# Reshaping an antibody Fv against a Streptomyces PASTA domain-containing protein

Target, a PASTA domain-containing protein from Streptomyces: MLNGSKFKISFAGLDLDFAQRLLLKSRLELGTVSKEDCGKDGKPGSVIAVDPHSPKTVSIGDTINLTLCAG

Starting Fv, numbered sequentially along each chain: VH: QVHLEESGGGLVKPGGSLRLSCVASGFTFSDHDMSWIRQAPGKGLEWLSYIDDEGEAISNADSMKGRFTISRDNARSSLYLQVHSLRVEDTAVYYCARTEWFGGGIDPAIDHWGQGTLVTVSS VL: QSALTQPPSASGTPGQRVTISCSGSSSNNGGYVVHWYQQLPGTAPKLLIYSNYRRPSGVPDRFSGSRSGTSASLAISGLRSEDEADYYCAAFVNIVNEWVFGTGTKVTVL

Predicted structure:
Amino acid sequence: MLNGSKFKISFAGLDLDFAQRLLLKSRLELGTVSKEDCGKDGKPGSVIAVDPHSPKTVSIGDTINLTLCAG
Amino acid sequence: QVHLEESGGGLVKPGGSLRLSCVASGFTFSDHDMSWIRQAPGKGLEWLSYIDDEGEAISNADSMKGRFTISRDNARSSLYLQVHSLRVEDTAVYYCARTEWFGGGIDPAIDHWGQGTLVTVSS
Amino acid sequence: QSALTQPPSASGTPGQRVTISCSGSSSNNGGYVVHWYQQLPGTAPKLLIYSNYRRPSGVPDRFSGSRSGTSASLAISGLRSEDEADYYCAAFVNIVNEWVFGTGTKVTVL
Repeated sequence: MLNGSKFKISFAGLDLDFAQRLLLKSRLELGTVSKEDCGKDGKPGSVIAVDPHSPKTVSIGDTINLTLCAG
Repeated sequence: QVHLEESGGGLVKPGGSLRLSCVASGFTFSDHDMSWIRQAPGKGLEWLSYIDDEGEAISNADSMKGRFTISRDNARSSLYLQVHSLRVEDTAVYYCARTEWFGGGIDPAIDHWGQGTLVTVSS
Repeated sequence: QSALTQPPSASGTPGQRVTISCSGSSSNNGGYVVHWYQQLPGTAPKLLIYSNYRRPSGVPDRFSGSRSGTSASLAISGLRSEDEADYYCAAFVNIVNEWVFGTGTKVTVL
């Protein structure tokens, strides 16, 4: 536990399953999950955006919204 | 134009101390995480310390434990590294580096570097 | 602290393709993302490739990045004398907020 400390989290390279595991380990809450077209180079099911995002530091209990690659 | 200017290097004896500074311009300094990275002559890049945009999350390499303290002054757009108990192996160019979070906030990368300040530790 | 492993050197003649590997056990909870830096002699590093394969504005498309498993690769096609430099990969370690750099590769143009 970061004991009231703030930290930064990268979701790069994760699918929803691993992103949820990361949120749980970080004591963060999953918010909305949406999908957007990510072009030919995107991997379907991978995280392509988060909210809040950089430069925002997160704290325990914060809600993170995810956007996934639809393909 | 993003610019990072390091200063405060120089010749120091073993056991000595220095305060390195980095002044930022051309961007909103308070929106960016920062790091110090060094490079000994003829050697590779070694990450030393990280500080988030608000100065609340700080990480240090194990090799720097207890000897180096990173800090920032967002009002002055400045990053600092206080170095103590210097050793000959600390001789290096010290770089100030900015982190940008790409891809809607998921993908951090160091996207800009200063030109470095040389620290020479010698008897 | 672990470094990412790179070959110490690579070489080619002008116009050839040079490939540099980057490997390590670093993971961000199942993700593996690297960035690449070019350091010309006597200068600071600059960002060459981010997020495994993306090019910043101003980087020519003869530089490309890729990833397979826990290994990443930088390719330089159409090698030119100005590409003679040291190349480093780097990764961000999640939650602890640390950077890990590769051991570096000196590219020589013959």

Every structure and binding outcome here was predicted, and none was measured.

## Mutant 1

Versus the starting design, the first baseline, heavy-chain D53→H/G104→F with light-chain N94→V was predicted to be the weaker binder. D53 in CDR-H2 had formed a salt bridge with target K8, while N94 in CDR-L3 had hydrogen-bonded to the target's S10 backbone. Histidine is mostly uncharged and valine's side chain cannot hydrogen-bond, so both interactions may have suffered. The mutant could not be placed reliably and was discarded.

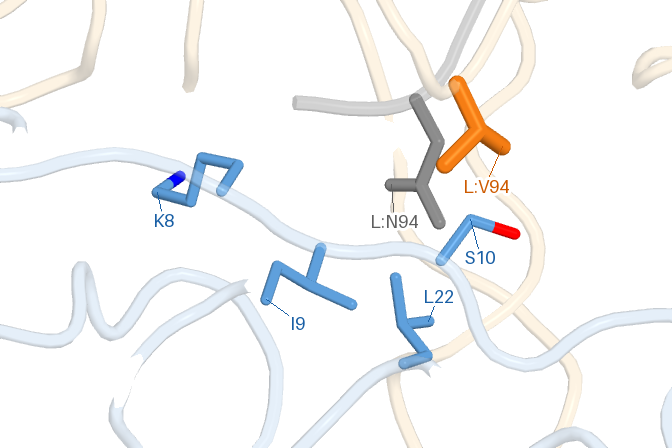
Light-chain N94→V, overlaid on the earlier pose, near target I9, S10 and L22, with the old side chain gray, the new one orange and the target blue. Each close-up shows one of several predicted models, with close polar atoms joined by dashes; the text counts only contacts that most of the models share.

## Mutant 2

With heavy-chain D31→R/G104→F/G105→S in place, the Fv was expected to bind more loosely, so the baseline stood. D31 in CDR-H1 had only grazed target P55, and both CDR-H3 glycines had brushed target H53. Larger residues may have crowded or stiffened the loop, but no dependable pose emerged to show this.

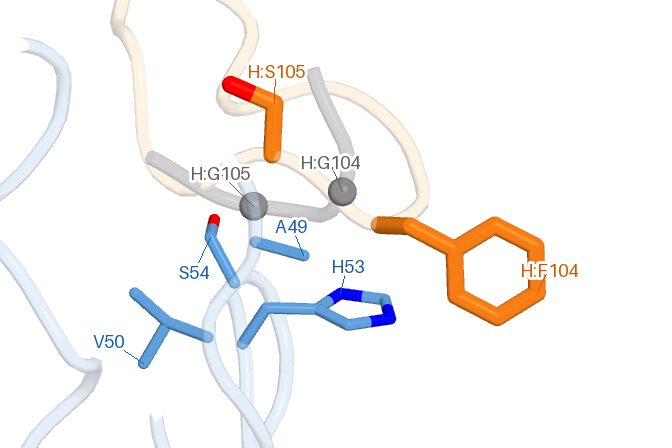
Heavy-chain G104→F/G105→S near target A49, V50, H53 and S54.

## Mutant 3

Heavy-chain I106→L with light-chain N28→D/G30→E/I95→Q was predicted to enhance affinity and became the baseline. In CDR-L1, E30 formed a salt bridge with target K25, which glycine could not do, while D28 made no lasting contact. Q95 in CDR-L3 lay against K25, whereas isoleucine had touched target L22. In CDR-H3, L106 kept hydrophobic contact with target I48 and V50 and reached V47, but lost A49 and the backbone bonds to F11 and A12. The new charge pair plausibly helped, although no substitution was tested alone.

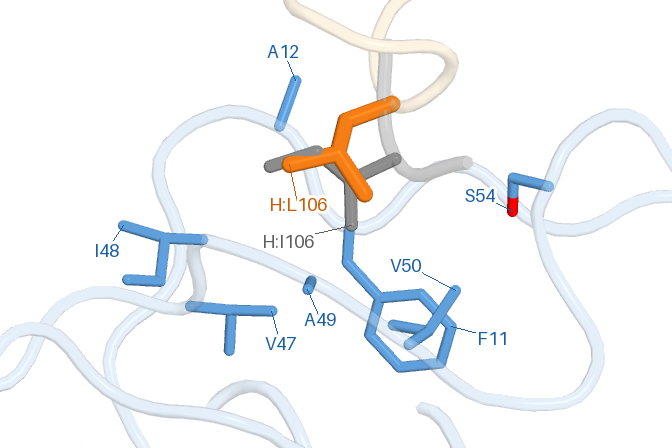
Heavy-chain I106→L beside target F11, A12 and V47 to V50.

## Mutant 4

Predicted binding after heavy-chain D33→Y/D52→E/W101→G deteriorated sharply, and the mutant was dropped. All three original residues had touched target K8, with D33 in CDR-H1 pairing with its charge. W101 in CDR-H3 had also covered target I9, S10, S54 and P55. No reliable complex was found, probably because both a counter-charge and a broad aromatic surface were gone.

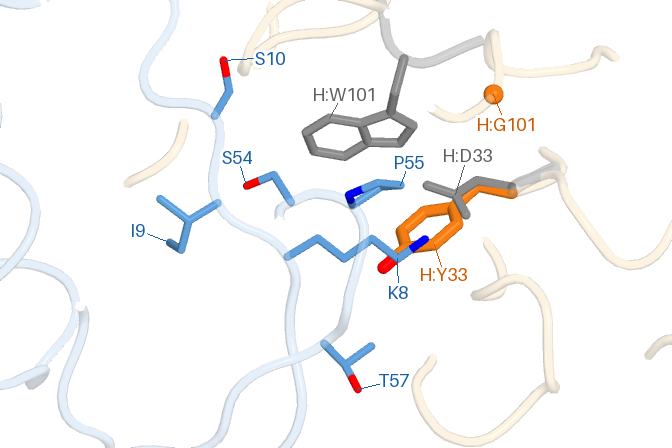
Heavy-chain W101→G/D33→Y, overlaid on the earlier pose, near target K8, I9, S10 and S54.

## Mutant 5

Against the baseline, heavy-chain S59→T with light-chain G31→S/V33→T/F92→M was probably the weaker binder and was not kept. T33 in CDR-L1 touched target A12 as valine had, while the other substituted positions lost their faint contacts. The unchanged light-chain N94 also let go of target I9 and S10, including its hydrogen bond. That indirect loss may explain the result.

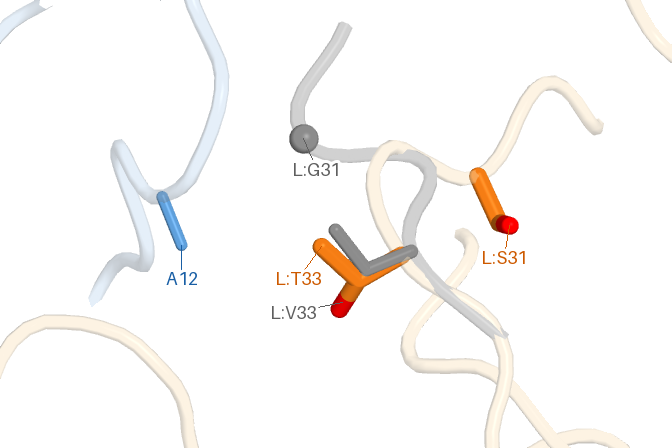
Light-chain G31→S/V33→T near target A12, with the old binder overlaid on the new pose.

## Mutant 6

Once heavy-chain G104→N and light-chain F92→W/N97→Q were introduced, the Fv was modelled to bind more tightly, making this the baseline. In CDR-L3, Q97 preserved asparagine's contacts with target F7 and K8, including the hydrogen bond to the K8 backbone, and also reached L2. The longer amide thus seemed to add reach without sacrificing chemistry. W92 and N104 touched the target only lightly, while heavy-chain L106 regained its backbone bond to target A12.

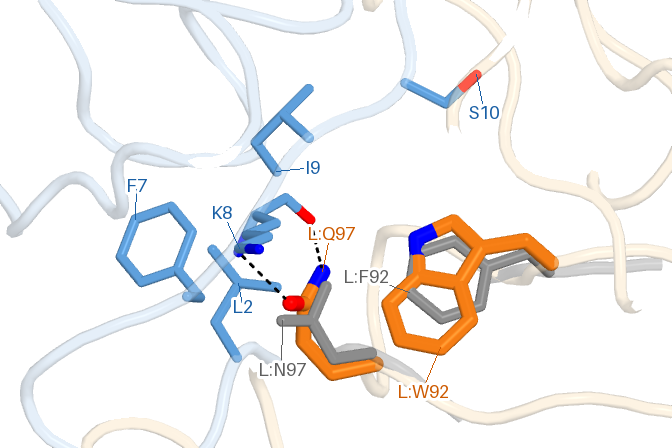
Light-chain N97→Q/F92→W beside target L2, F7, K8 and S10.

## Mutant 7

Heavy-chain D33→F/E56→D/L106→T was predicted to reduce affinity greatly and was rejected. Phenylalanine removed a counter-charge for target K8. Aspartate shortened a CDR-H2 side chain that had touched target K6 and hydrogen-bonded to T57. Threonine put a small polar group where leucine had covered the hydrophobic target stretch from V47 to V50. Without a trustworthy pose, any of these could have been responsible.

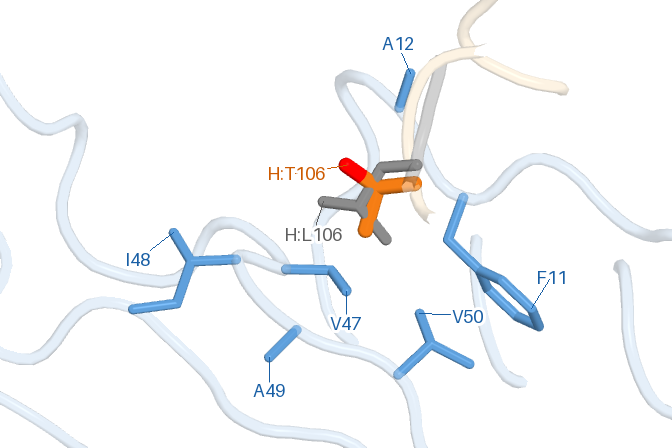
Heavy-chain L106→T near target F11, A12 and V47 to V50.

## Mutant 8

Computed binding after heavy-chain D33→E/D52→G and light-chain E30→Q/Q97→E fell steeply, leaving the baseline unchanged. The binding pose was unresolved. Q30 lacked the charge that had paired with target K25, and E97 lacked the amide that could donate a hydrogen bond to the target's K8 backbone. E33 kept its charge, but its extra length may have fitted poorly beside K8, which also stood to lose its contact with D52.

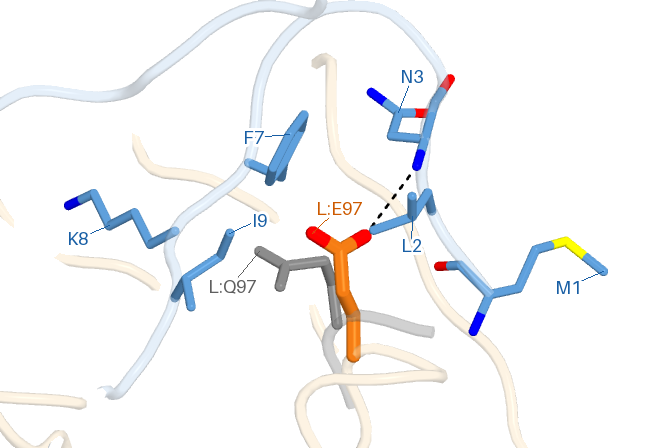
Light-chain Q97→E near target L2, F7 and K8.

## Mutant 9

Compared with the baseline, heavy-chain A57→V with light-chain Y32→V/V33→A/Q95→F was probably the weaker binder and was set aside. Q95 had rested against target K25 and made a backbone bond with L2, whereas phenylalanine merely skimmed M1 and K25. Light-chain E30 also lost its salt bridge to K25. These losses apparently outweighed new interactions with target K8 from heavy-chain D52 and light-chain W92.

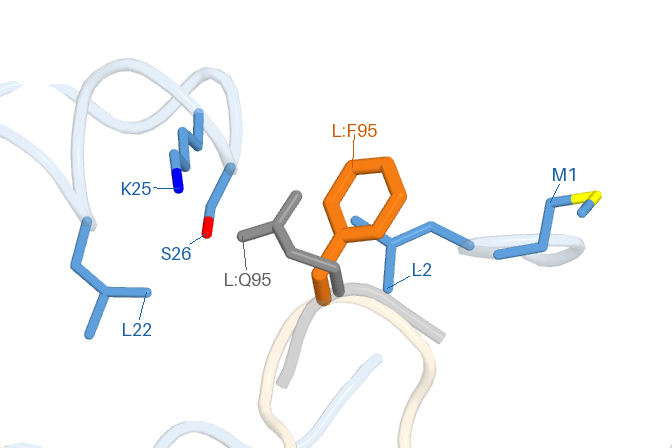
Light-chain Q95→F near target M1, L2 and K25.

## Mutant 10

Carrying heavy-chain E56→G/N104→G and light-chain Q95→K, the Fv was expected to bind far more loosely, so the baseline remained. G56 lost the hydrogen bond to target T57 and scarcely reached K6, while G104 exchanged one faint contact for another. K95 gave up the backbone bond to target L2 and the contact with K25, perhaps because the two lysines repelled each other.

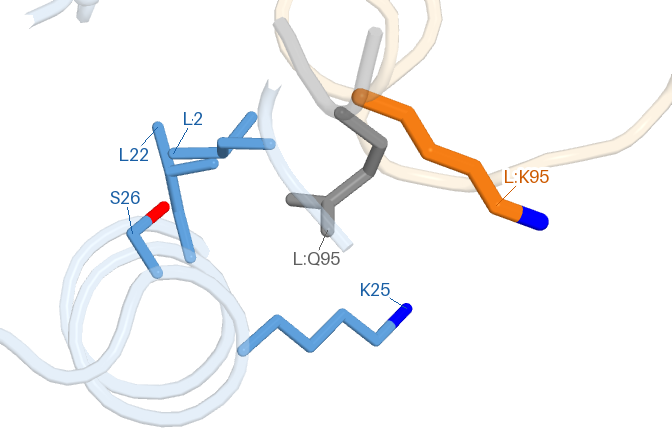
Light-chain Q95→K near target L2, L22 and K25.

## Mutant 11

Heavy-chain L106→W with light-chain N94→W/Q97→E was predicted to lower affinity severely and was discarded. L106 and N94 had both combined close side-chain contacts with hydrogen bonds to the target's S10 backbone, so tryptophan may have been too bulky at either site. E97 again removed a hydrogen-bond donor. No credible pose was available to separate these effects.

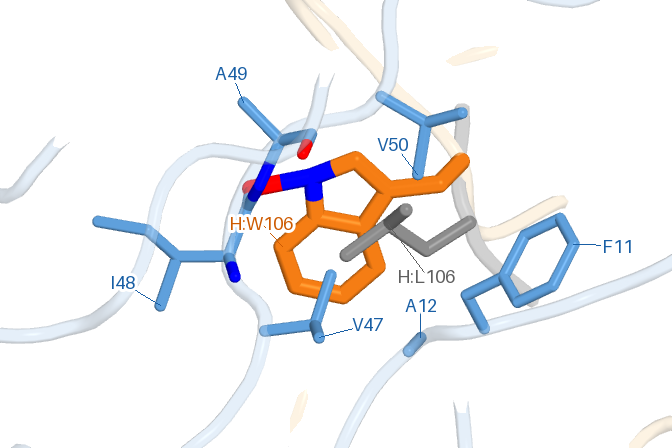
Heavy-chain L106→W near target F11, A12 and V47 to V50.

## Mutant 12

Modelled binding after heavy-chain W101→D/P108→Y and light-chain W92→P deteriorated greatly, and the baseline was retained. W101 had spanned target K8 to S10, P108 in CDR-H3 had rested on S10, and W92 had brushed K8 and S10. The mutant could not be docked with confidence. Aspartate's charge might suit K8, but it could hardly replace tryptophan's surface, and removing or adding proline may have reshaped the loops.

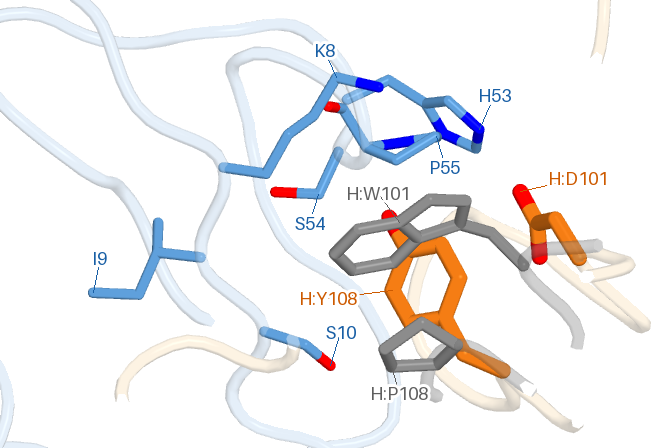
Heavy-chain W101→D/P108→Y near target K8, I9, S10 and S54.

## Mutant 13

Versus the baseline, heavy-chain D107→N with light-chain G31→R/N94→S was likely the weaker binder and was not adopted. N107 in CDR-H3 still touched target A12, R31 gained contact with target L14 and F18, and S94 kept the hydrogen bond to S10 but had less contact with it. The likelier costs lay elsewhere: heavy-chain L106 lost its backbone bonds to target F11 and A12, and light-chain E30 lost its salt bridge to target K25.

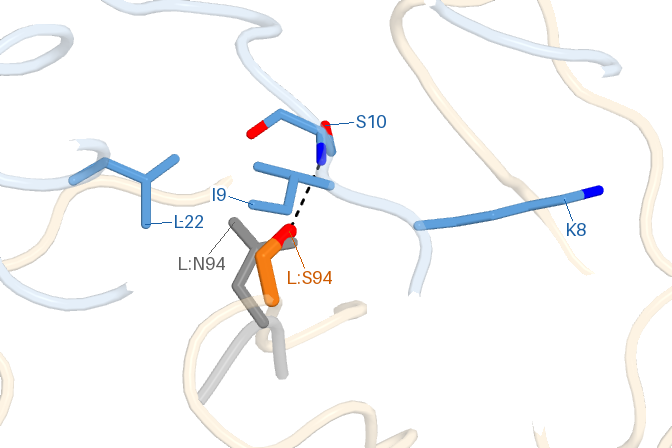
Light-chain N94→S beside target I9, S10 and L22.

## Mutant 14

With heavy-chain D53→S/E56→R/D107→Y and light-chain V33→L, the Fv was predicted to bind much more loosely, so the mutant was dropped. S53 could not form the salt bridge with target K8, and R56 put a positive charge where glutamate had met target K6. Y107 and L33 both added bulk at positions facing target A12. The pose was too uncertain to confirm either repulsion or crowding.

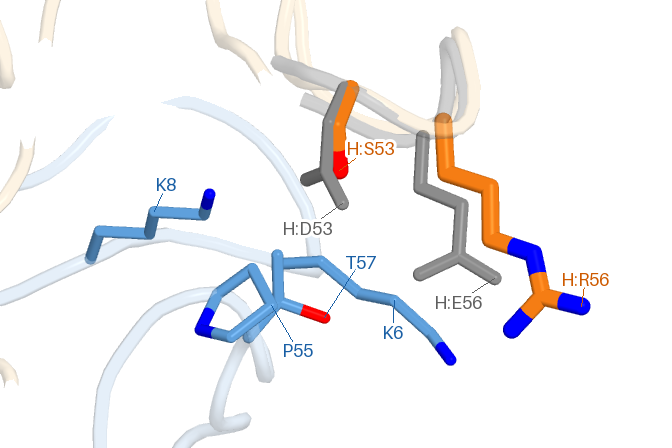
Heavy-chain E56→R/D53→S, overlaid on the earlier pose, near target K6, K8 and T57.

## Mutant 15

Heavy-chain Y50→E/W101→Y/L106→I was computed to be strongly affinity-reducing and was rejected. E50 in CDR-H2 formed a salt bridge with target K8, but heavy-chain D53 lost its own, and heavy-chain E56 lost its bond to target T57. Y101 no longer covered target I9 and S10. I106 kept all of leucine's contacts, so the smaller ring and the disturbed polar network were the likelier causes.

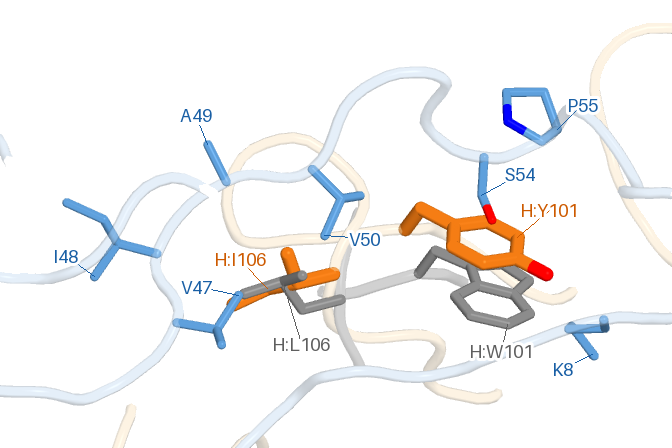
Heavy-chain L106→I/W101→Y beside target K8, V47 to V50, S54 and P55.

## Mutant 16

Predicted binding after heavy-chain D52→P/E56→K/G105→V declined sharply, and the baseline stood. The pose shifted, and neither P52 nor K56 of the heavy chain held onto the target. V105 gained contacts with target F11, A12 and V47 to A49, but neighbouring L106 lost V47 and its backbone bonds to F11 and A12. Valine seemed largely to displace existing interactions while CDR-H2 lost its grip.

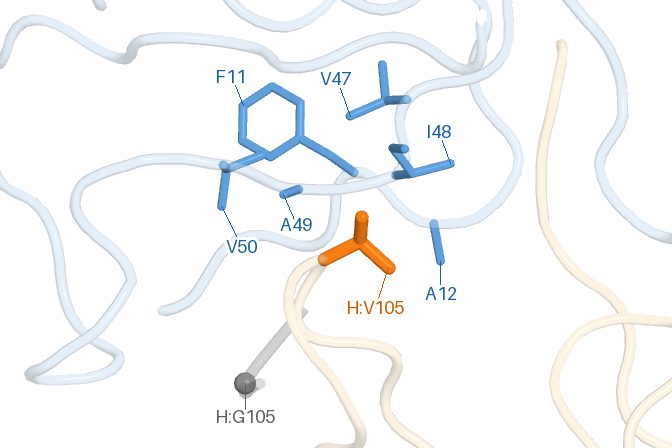
Heavy-chain G105→V near target F11, A12 and V47 to V50, with the old binder overlaid on the new pose.

## Mutant 17

Against the baseline, heavy-chain Y50→G/D53→E/D107→G was probably the stronger binder and was carried forward. E53 preserved the salt bridge to target K8 with a longer side chain. G50 gave up a marginal contact with K8, and G107 only brushed target S10 and A12. Heavy-chain D52 regained target T57, while L106 lost target V50. The glycines may have relieved crowding, but the contacts did not clearly explain the gain.

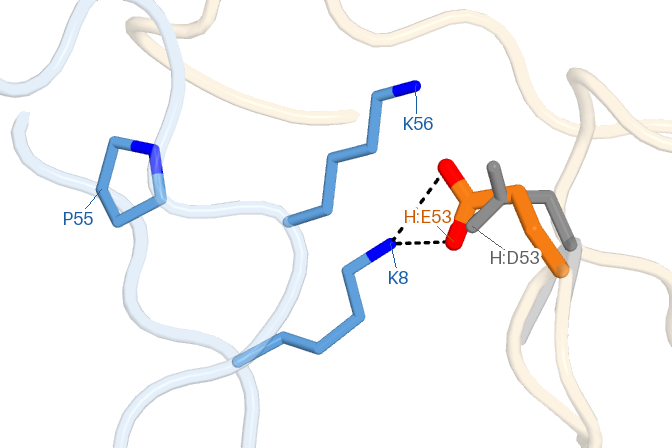
Heavy-chain D53→E near target K8, P55 and K56.

## The resulting design and what the target wants

Mutant 17 was the best design overall. It combined heavy-chain Y50→G/D53→E/G104→N/I106→L/D107→G with light-chain N28→D/G30→E/F92→W/I95→Q/N97→Q. It was predicted to bind far better than the starting Fv, with moderate confidence in the interface.

Final sequence: VH: QVHLEESGGGLVKPGGSLRLSCVASGFTFSDHDMSWIRQAPGKGLEWLSGIDEEGEAISNADSMKGRFTISRDNARSSLYLQVHSLRVEDTAVYYCARTEWFGNGLGPAIDHWGQGTLVTVSS VL: QSALTQPPSASGTPGQRVTISCSGSSSDNEGYVVHWYQQLPGTAPKLLIYSNYRRPSGVPDRFSGSRSGTSASLAISGLRSEDEADYYCAAWVNQVQEWVFGTGTKVTVL

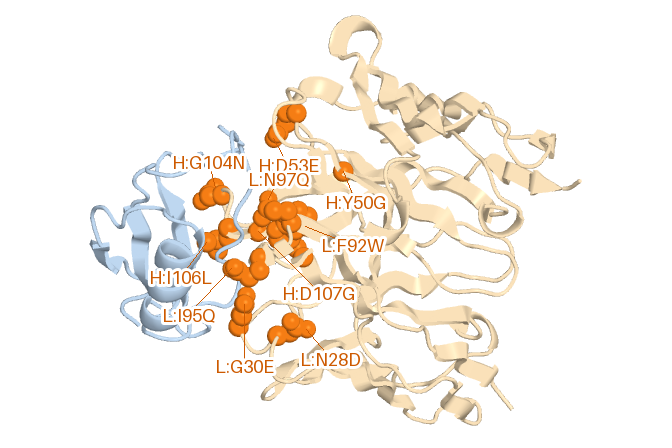
The whole final complex, with the target pale blue, the binder pale orange and side chains that differ from the start as orange spheres.

Because substitutions always came in groups, the preferences at single positions remain inferences. The predictions favored acidic partners for the target's lysines: heavy-chain D33 and E53 for K8, heavy-chain E56 for K6, and light-chain E30 for K25. They also favored broad cover of target K8 to S10 by heavy-chain W101, with P108 against S10. Heavy-chain 106 suited a medium-sized aliphatic residue against target F11, V47 and I48, its backbone bonded to F11 and A12. On the light chain, the amides N94 and Q97 suited the target backbone at S10 and K8, while Q95 lay against K25 and V33 against A12.

The predictions disfavored removing or reversing those negative charges, shrinking heavy-chain W101, placing a bulky or polar residue at heavy-chain 106, and enlarging heavy-chain G105. New contacts tended not to help when the same mutant lost an existing salt bridge or backbone hydrogen bond.